# Editing a nanobody against a Malus baccata pentacotripeptide-repeat region

The target was the pentacotripeptide-repeat region of a PRORP domain-containing protein from Malus baccata.

Target sequence: MLRKDFRPECSTTDVLIQGLCDASRALEALNIMRGATIDFGFRSTEKSYENLIRGLCEDEKLEEVLKLQAKMVGKRFKPNSEVYNAFISGYMKQGNKEVAERLKIEMLDA

Starting nanobody (VHH), numbered sequentially rather than by an antibody scheme: QVQLVETGGGLVQPGGSLRLSCTASGFDISLYDMTWYRQAPGKQRELVAVIKMLSGETNYTDSVRGRFTISRDNTKNMVYLQMNSLKPEDTAVYYCNVKGRNSWGQGTQVTVSS

Structure prediction before any mutation:
């Protein structure tokens, strides 16, 4: 019986990221994804990045999520409406209506 | 308290290249659309390029499209304008700004002449 050493699969990591985000632990999910990228060359799906962005916005980690989104732009992953709405909601929660309004305008122009 | 300082201008021959830099202080550029404008002698200031806050999408006035590239580095709080294939009509003072803001720095002079 052979036991194969096993890299995290995309779907397994996606489930862990989702679970941590649902538990308001999006920074831990971010750190896990960064570690998987470094250690195993893991490449997340767009859905996993979207879930992580949503989770970070819900947890009000807006500085961290802006850095992540800028990195995603460099990888040619354009924000969709769910990403925009996550950022808009996050800034609204913090009372930053001006940034939220600029993002609504940017989303409509996209 | 809000400052935008433009650098990198100079005298260059037609066909040459320059890279302009904009150092922002007193605010976080990552929260804004950023722009480059230029003003030639005797003319009104005109928009050259814009880069959006979240998508990073860029747009350019027609006369510079394909020759100029706006970019940003949010970690350094800086904006750039790479200018290639420069023409005499690109001669102007160049300004960076936050989109919609109507307060201007000193700018940086770009002169394209044979």
């Amino acid at each position: 019986m052979l036991r194969k050493d096993f890299r995290p699969e995309c779907s397994t990591t996606d489930v862990l990221i989702q679970g941590l985000c649902d538990a308001s632990r999006a920074l831990e999910a971010l750190n896990i994804m960064r570690g998987a990228t470094i250690d195993f060359g893991f490449r997340s799906t767009e859905k996993s990045y979207e879930n992580l962005i949503r989770g970070l916005c819900e947890d009000e980690k807006l500085e961290e999520v802006l850095k992540l989104q800028a990195k995603m732009v460099g990888k040619r992953f354009k924000p969709n409406s769910e990403v925009y709405n996550a950022f808009i909601s996050g800034y609204m929660k913090q009372g930053n209506k001006e940034v939220a309004e600029r993002l609504k305008i940017e989303m409509l122009d996209a | 308290q809000v400052q935008l300082v433009e650098t990198g201008g100079g005298l260059v021959q037609p066909g040459g290249s320059l890279r302009l830099s904009c150092t922002a202080s007193g605010f976080d550029i990552s929260l804004y659309d950023m722009t480059w404008y230029r003003q030639a002698p005797g003319k009104q200031r005109e928009l050259v390029a814009v880069i959006k806050m979240l998508s990073g999408e860029t747009n350019y006035t027609d006369s510079v499209r394909g020759r100029f590239t706006i970019s940003r580095d949010n970690t350094k709080n800086m904006v750039y304008l790479q200018m290639n294939s420069l023409k005499p009509e690109d001669t102007a003072v160049y300004y960076c700004n936050v989109k919609g803001r109507n307060s201007w720095g000193q700018g940086t002079q770009v002169t394209v002449s044979s």

All structures and binding outcomes described here were computed, not measured.

## Trial 1: S30A

Taken alone, the S30A edit in CDR1 was predicted to make the nanobody bind more tightly than the starting design. Serine only grazed the target's L66, and alanine did the same. Dropping a hydroxyl beside a hydrophobic leucine may have been favorable, but the contacts showed no clear cause for the gain. S30A was carried forward.

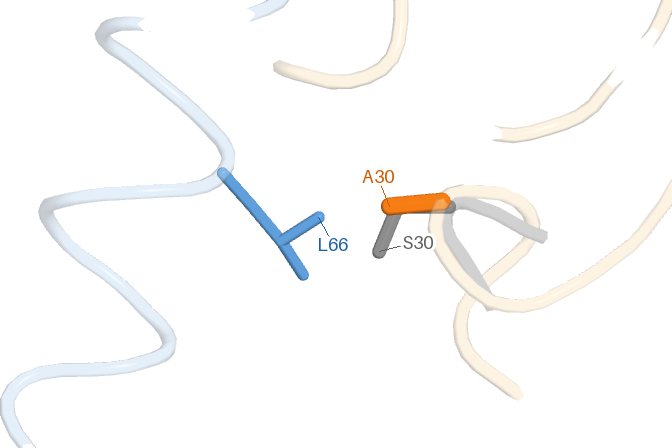
S30A beside the target's L66, with the old side chain in gray, the new one in orange and the target in blue. These views use one predicted model apiece and draw its polar contacts as dashes; the text follows the consensus of the predictions, so the two can differ.

## Trial 2: D28E and I29V

Next came D28E and I29V in CDR1, which together worsened predicted binding relative to the best design so far. Neither original residue had a steady contact with the target, nor did the new valine. The longer glutamate, however, brought its negative charge near the target's E63. Repulsion was a plausible cause, although the valine could also have changed how the loop was supported. The edits were never separated, and both were dropped.

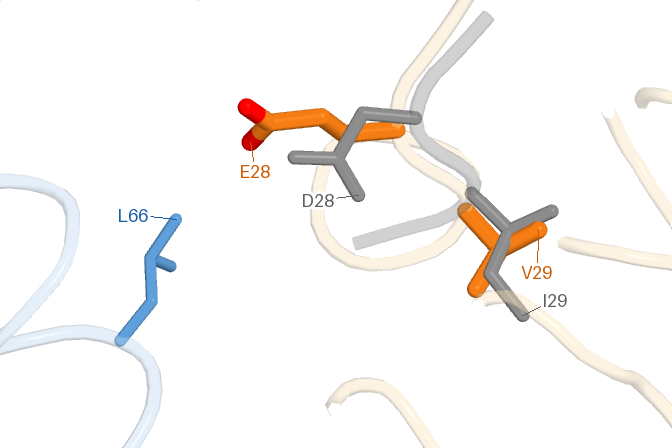
D28E and I29V, shown with the target's L66.

## Trial 3: L54D

The predicted consequence of L54D in CDR2 was weaker binding. Leucine had nestled among the target's Q69, Y84, F87 and L103, with a backbone hydrogen bond to E106. Aspartate held no lasting contact, and the nanobody adopted a different pose. Burying a charge in such a largely hydrophobic patch is costly, which probably explained the shift. Leucine stayed.

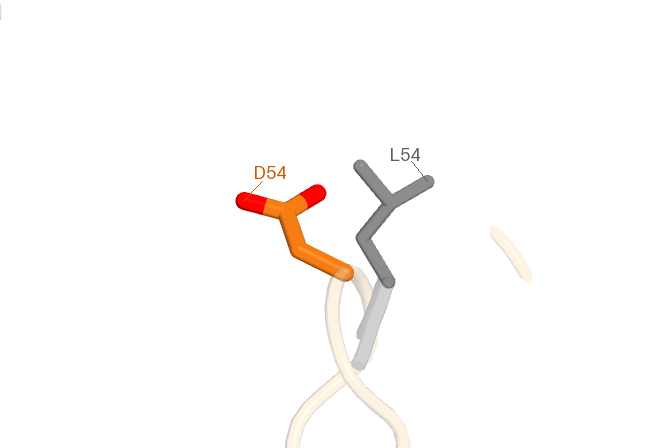
L54D, with the old binder laid onto the new pose.

## Trial 4: S55E

On its own, S55E in CDR2 gave a variant expected to bind far less tightly than the best design so far. Serine had rested against the target's P79 and hydrogen-bonded to E106, both through the backbone and through its side chain. With glutamate, the complex could not be modelled reliably. A longer, negatively charged side chain likely suited neither the available space nor the acidic partner, and the edit was discarded.

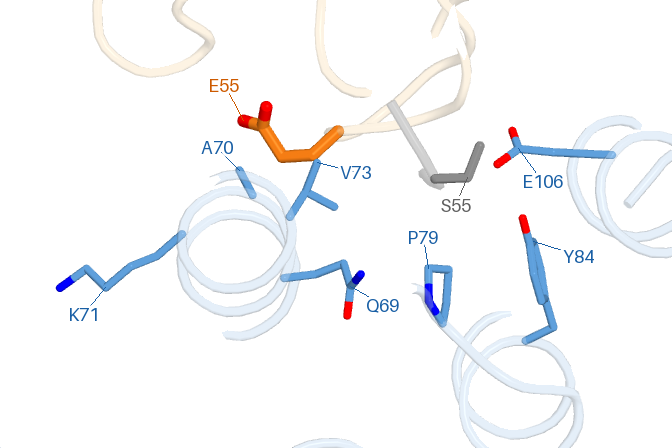
S55E laid onto the earlier design's pose, near target residues including V73, P79, Y84 and E106.

## Trial 5: L31F

This trial made L31F in CDR1, which sharply worsened predicted binding. Leucine had lain against the target's Y91 and V99 and formed a backbone hydrogen bond with R102. The phenylalanine variant had no trustworthy pose from which to read contacts. Since both residues are hydrophobic, shape was the likelier problem: a broad, rigid ring may not fit where leucine did. L31 was retained.

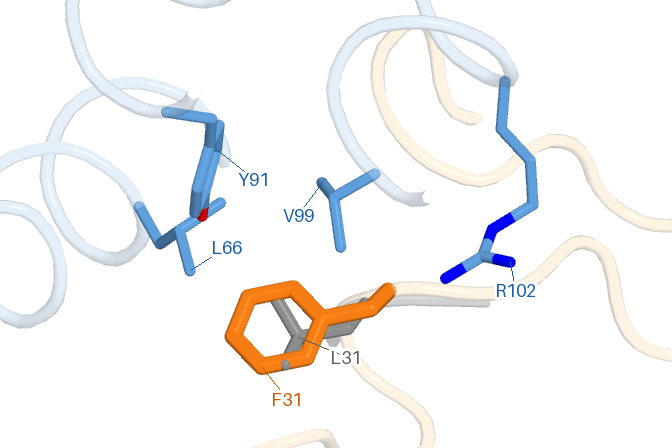
L31F with the target's L66, Y91, V99 and R102.

## Trial 6: L54I

The computed consequence of L54I was greatly weakened binding. Leucine's fit against the target's Q69, Y84, F87 and L103 gave way to an uncertain placement of the whole nanobody. Isoleucine has the same atoms as leucine but branches closer to the backbone, which changes its reach and the loop conformations it favors. That may have been enough to spoil the fit, so even this conservative-looking edit was left behind.

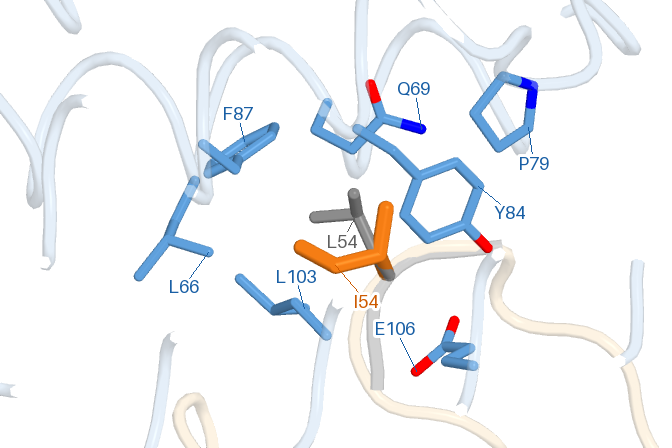
L54I among target residues including Q69, Y84, F87 and L103.

## Trial 7: S55H

Taken alone, S55H was predicted to leave binding much weaker than in the best design so far. Serine had sat against the target's P79 while hydrogen-bonding to E106, whereas histidine yielded no dependable arrangement of the complex. Histidine can also form hydrogen bonds and is usually neutral, so this result, alongside S55E, suggested that size mattered here as well as charge. The edit was not kept.

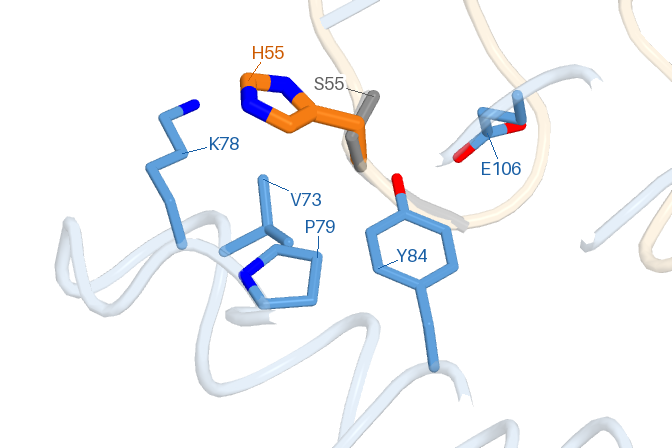
S55H with the target's V73, K78, P79, Y84 and E106.

## Trial 8: L54I and G56L

Next came L54I and G56L in CDR2, which together made modelled binding far worse. The binder's L54 had occupied the patch around the target's Y84 and F87, while G56 only brushed the target's V73. The double variant could not be placed with confidence. L54I alone had already caused a large predicted loss, so the trial said little about G56L except that it offered no rescue. Neither edit went forward.

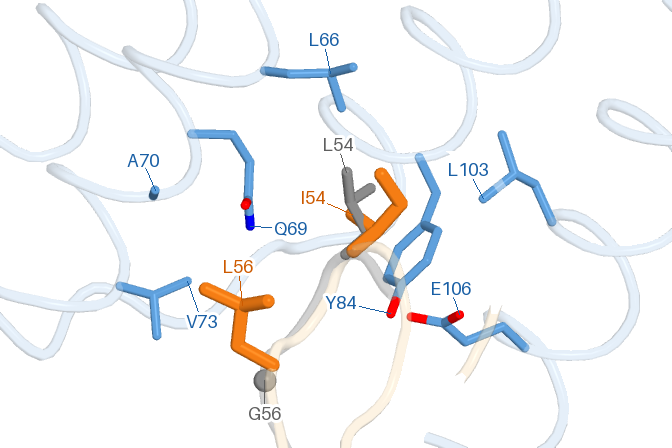
L54I and G56L with target residues including Q69, A70, V73, Y84 and L103.

## Trial 9: S55N and E57D

The predicted consequence of S55N and E57D in CDR2 was stronger binding. Asparagine kept serine's contact with the target's P79 and the backbone hydrogen bond to E106. Its side chain now leaned on E106 and hydrogen-bonded to the target's Y84 instead, and a new backbone hydrogen bond reached the target's K78. At binder position 57, glutamate had lacked a steady partner, but the shorter aspartate formed a salt bridge with K78. The binder's L54 also gained contact with P79.

Together, these compact polar residues seemed to fasten CDR2 to the target loop carrying K78 and P79. Neither edit was tested alone, so the credit belonged to the pair, and both joined S30A in the best design so far.

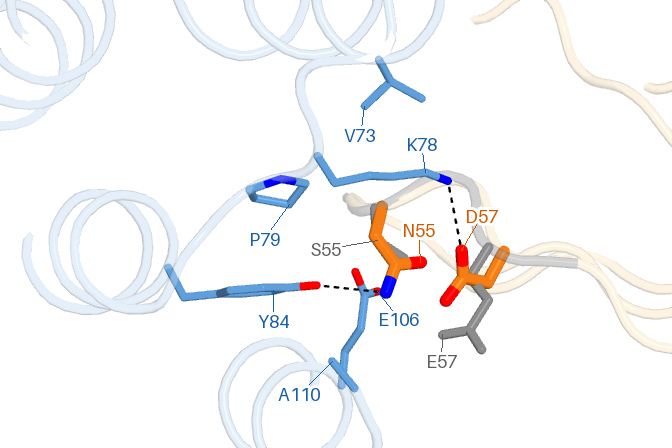
S55N and E57D with target residues including K78, P79, Y84 and E106.

## Trial 10: K52E

By itself, K52E in CDR2 produced a variant expected to bind far less tightly than the best design so far. Lysine had lain along the target's E106 and formed a salt bridge with D109. After the charge reversal, no reliable pose emerged. Glutamate would have given up that salt bridge and faced acidic neighbors, a likely reason for the loss. K52 stayed.

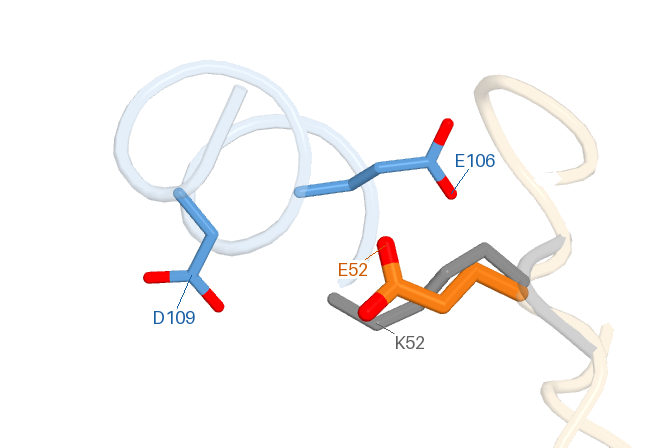
K52E laid onto the earlier design's pose, beside the target's E106 and D109.

## Trial 11: N55Y

This trial introduced N55Y, which severely worsened predicted binding. Asparagine had linked the target's K78, P79, Y84 and E106 through packing and hydrogen bonds, while the tyrosine variant had no convincing docked position. As with glutamate and histidine, the side chain was probably too large for a site that had accepted serine and asparagine. N55 was retained.

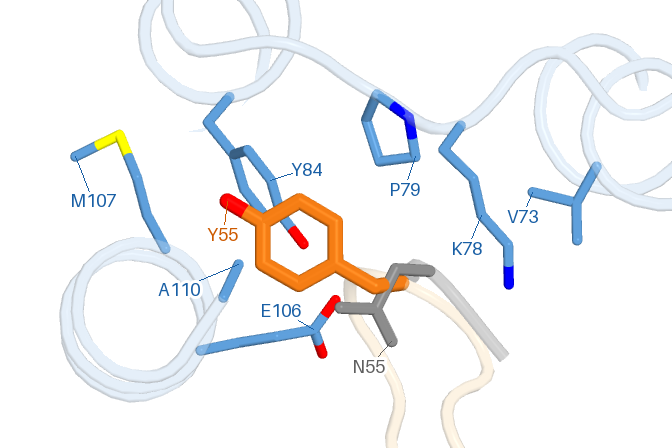
N55Y laid onto the earlier design's pose, near target residues including K78, P79, Y84 and E106.

## Trial 12: L31Y

The modelled consequence of L31Y was much weaker binding. Leucine had still been touching the target's Y91 and V99, with its backbone hydrogen bond to R102, but tyrosine left the pose unresolved. Aromatic rings with and without a hydroxyl had now fared poorly here, supporting the idea that this surface preferred a smaller aliphatic side chain. The edit was dropped.

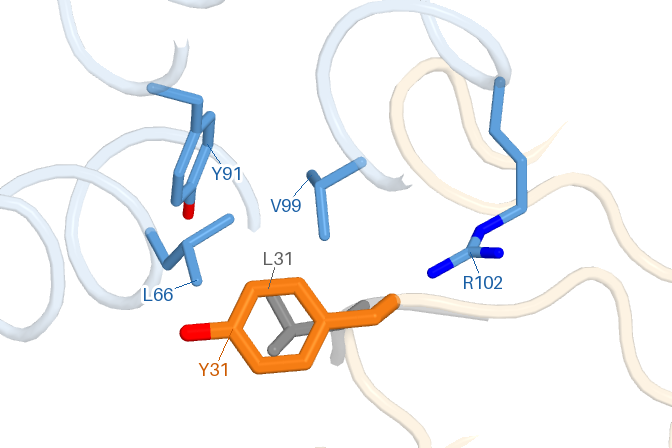
L31Y with the target's L66, Y91, V99 and R102.

## Trial 13: G56F

Taken alone, G56F in CDR2 was predicted to give tighter binding than the best design so far. Glycine, which has no side chain, had made only glancing contact with the target's K78 at this stage. Phenylalanine reached A70 and V73 on a target helix. Those small hydrophobic residues plausibly offered an open surface for the ring to cover, so bulk could add contact here without disturbing an existing fit. G56F was carried forward.

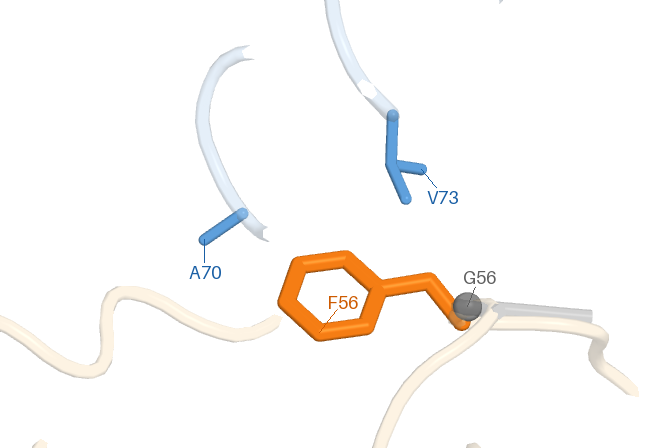
G56F with the target's A70 and V73.

## Trial 14: L54F

Next came L54F, which worsened computed binding. Phenylalanine kept leucine's contacts with the target's Q69, P79, Y84, F87 and L103, along with the backbone hydrogen bond to E106, and also reached L66 and V83. Meanwhile, the binder's M53 lost its contact with the target's V99. The larger ring may have nudged its neighbor out of place, a reminder that touching more residues need not mean fitting better. Leucine stayed.

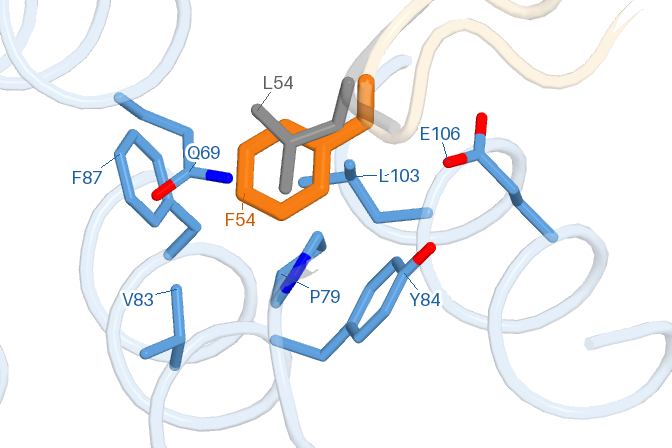
L54F among target residues including Q69, P79, V83, Y84, F87 and L103.

## Trial 15: D33G

The predicted consequence of D33G in CDR1 was roughly preserved binding. Aspartate had sat near the target's E106, an apparently unfavorable pairing of negative charges, and glycine made no steady contact. Elsewhere, packing was lost between the binder's M53 and the target's V99, and between the binder's N55 and the target's E106. Relief from repulsion may have been offset by this looser fit. With no clear gain, the edit was not adopted.

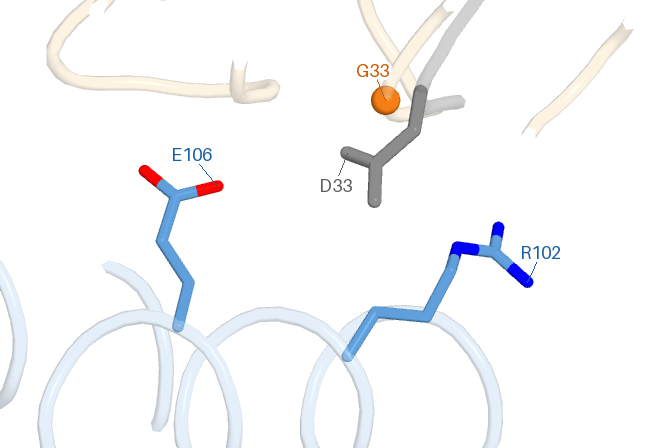
D33G with the target's R102 and E106.

## Trial 16: L54R

On its own, L54R gave a variant expected to bind far more weakly than the best design so far. Leucine's contacts with the target's Q69, P79, Y84, F87, L103 and E106 disappeared, the nanobody moved to another pose, and arginine found no stable partner. Both a negative and a positive residue had now displaced the binder, consistent with a site that disfavors buried charge of either sign. The edit was discarded.

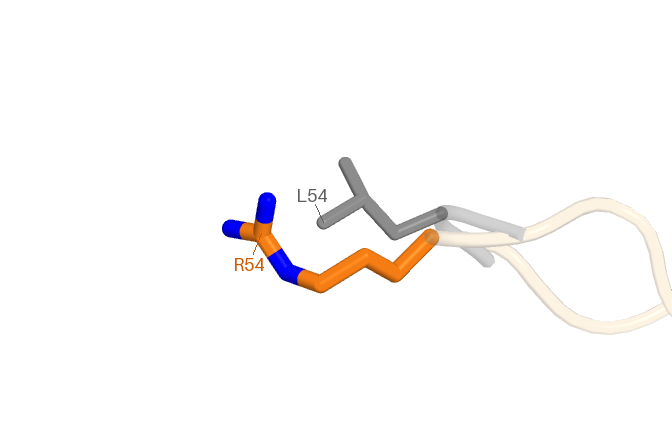
L54R, with the old binder laid onto the new pose.

## Trial 17: F56L

This trial made F56L, which reduced predicted binding. Phenylalanine had covered the target's A70 and V73, but leucine reached only V73. The binder's K52 and M53 also lost their packing against the target's E106 and V99, respectively. The broader ring probably spanned this surface better and may have helped seat the rest of CDR2. F56 was retained.

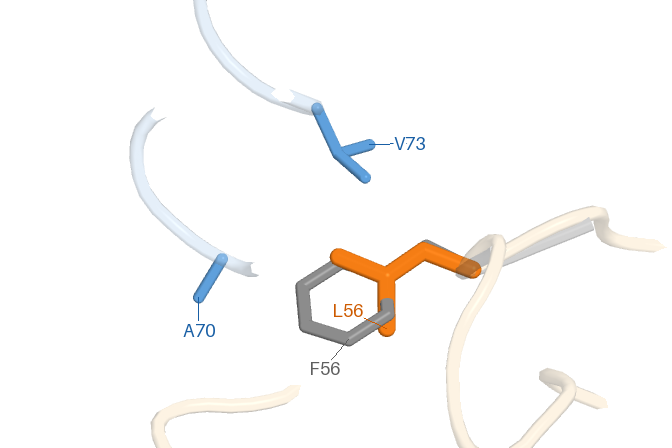
F56L with the target's A70 and V73.

## Trial 18: M53S

The computed consequence of M53S in CDR2 was greatly weakened binding. Methionine had stretched across the target's V99 and L103 and made a backbone hydrogen bond with E106. With serine, the nanobody's position became uncertain. A short polar side chain presumably could not replace methionine's long, flexible hydrophobic surface, and the edit was dropped.

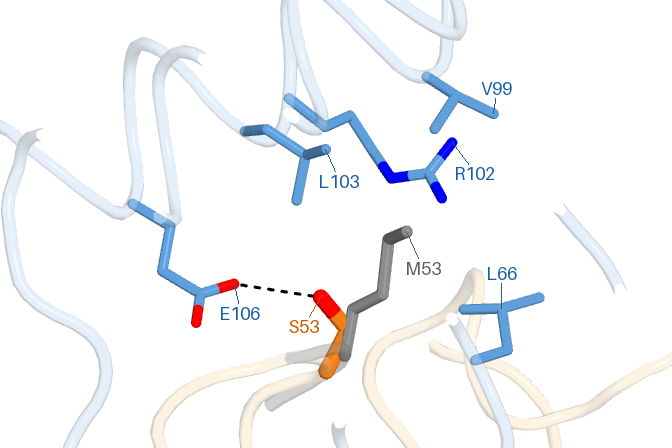
M53S with the target's L66, V99, R102, L103 and E106.

## The final design

The best design overall came from trial 13 and carried S30A, S55N, G56F and E57D. It was predicted to bind far better than the starting nanobody, and its interface was modelled with confidence.

Final sequence: QVQLVETGGGLVQPGGSLRLSCTASGFDIALYDMTWYRQAPGKQRELVAVIKMLNFDTNYTDSVRGRFTISRDNTKNMVYLQMNSLKPEDTAVYYCNVKGRNSWGQGTQVTVSS

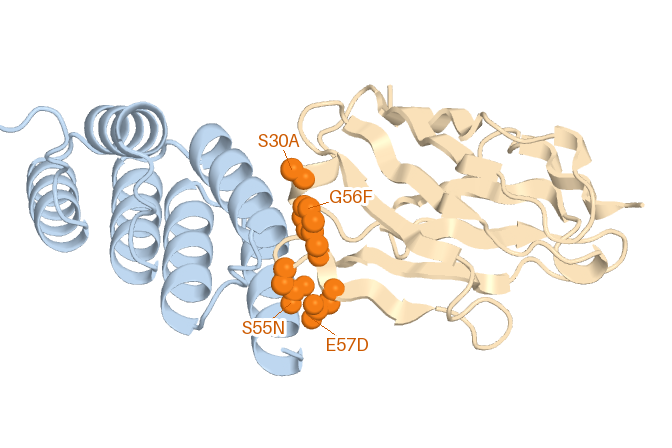
The final complex, with the target in pale blue, the binder in pale orange and the side chains that differ from the start as orange spheres.

## What this target wants from a binder

The predictions favored an interface carried mainly by CDR2, with hydrophobic side chains matched closely to their sites. Binder position 54 did best with leucine against the target's Q69, P79, Y84, F87 and L103. Position 53 favored methionine over serine against the target's V99 and L103, and position 56 favored phenylalanine across the target's A70 and V73. In CDR1, leucine suited position 31 beside the target's Y91 and V99, and alanine was preferred to serine at 30. The binder's Y32 touched the target's R102 but was never varied.

Around that core, the predictions favored complementary polar residues: lysine at 52 facing the target's acidic E106 and D109, and asparagine at 55 paired with aspartate at 57 to engage the target's K78, P79 and Y84.

They argued against aromatic rings at binder position 31, a negative charge at 52, a small polar residue at 53, and anything larger than asparagine at 55. At 54, charge, an aromatic ring and even a shifted branch point were all disfavored. Added bulk paid off at 56, where glycine had left a nearby hydrophobic surface uncovered.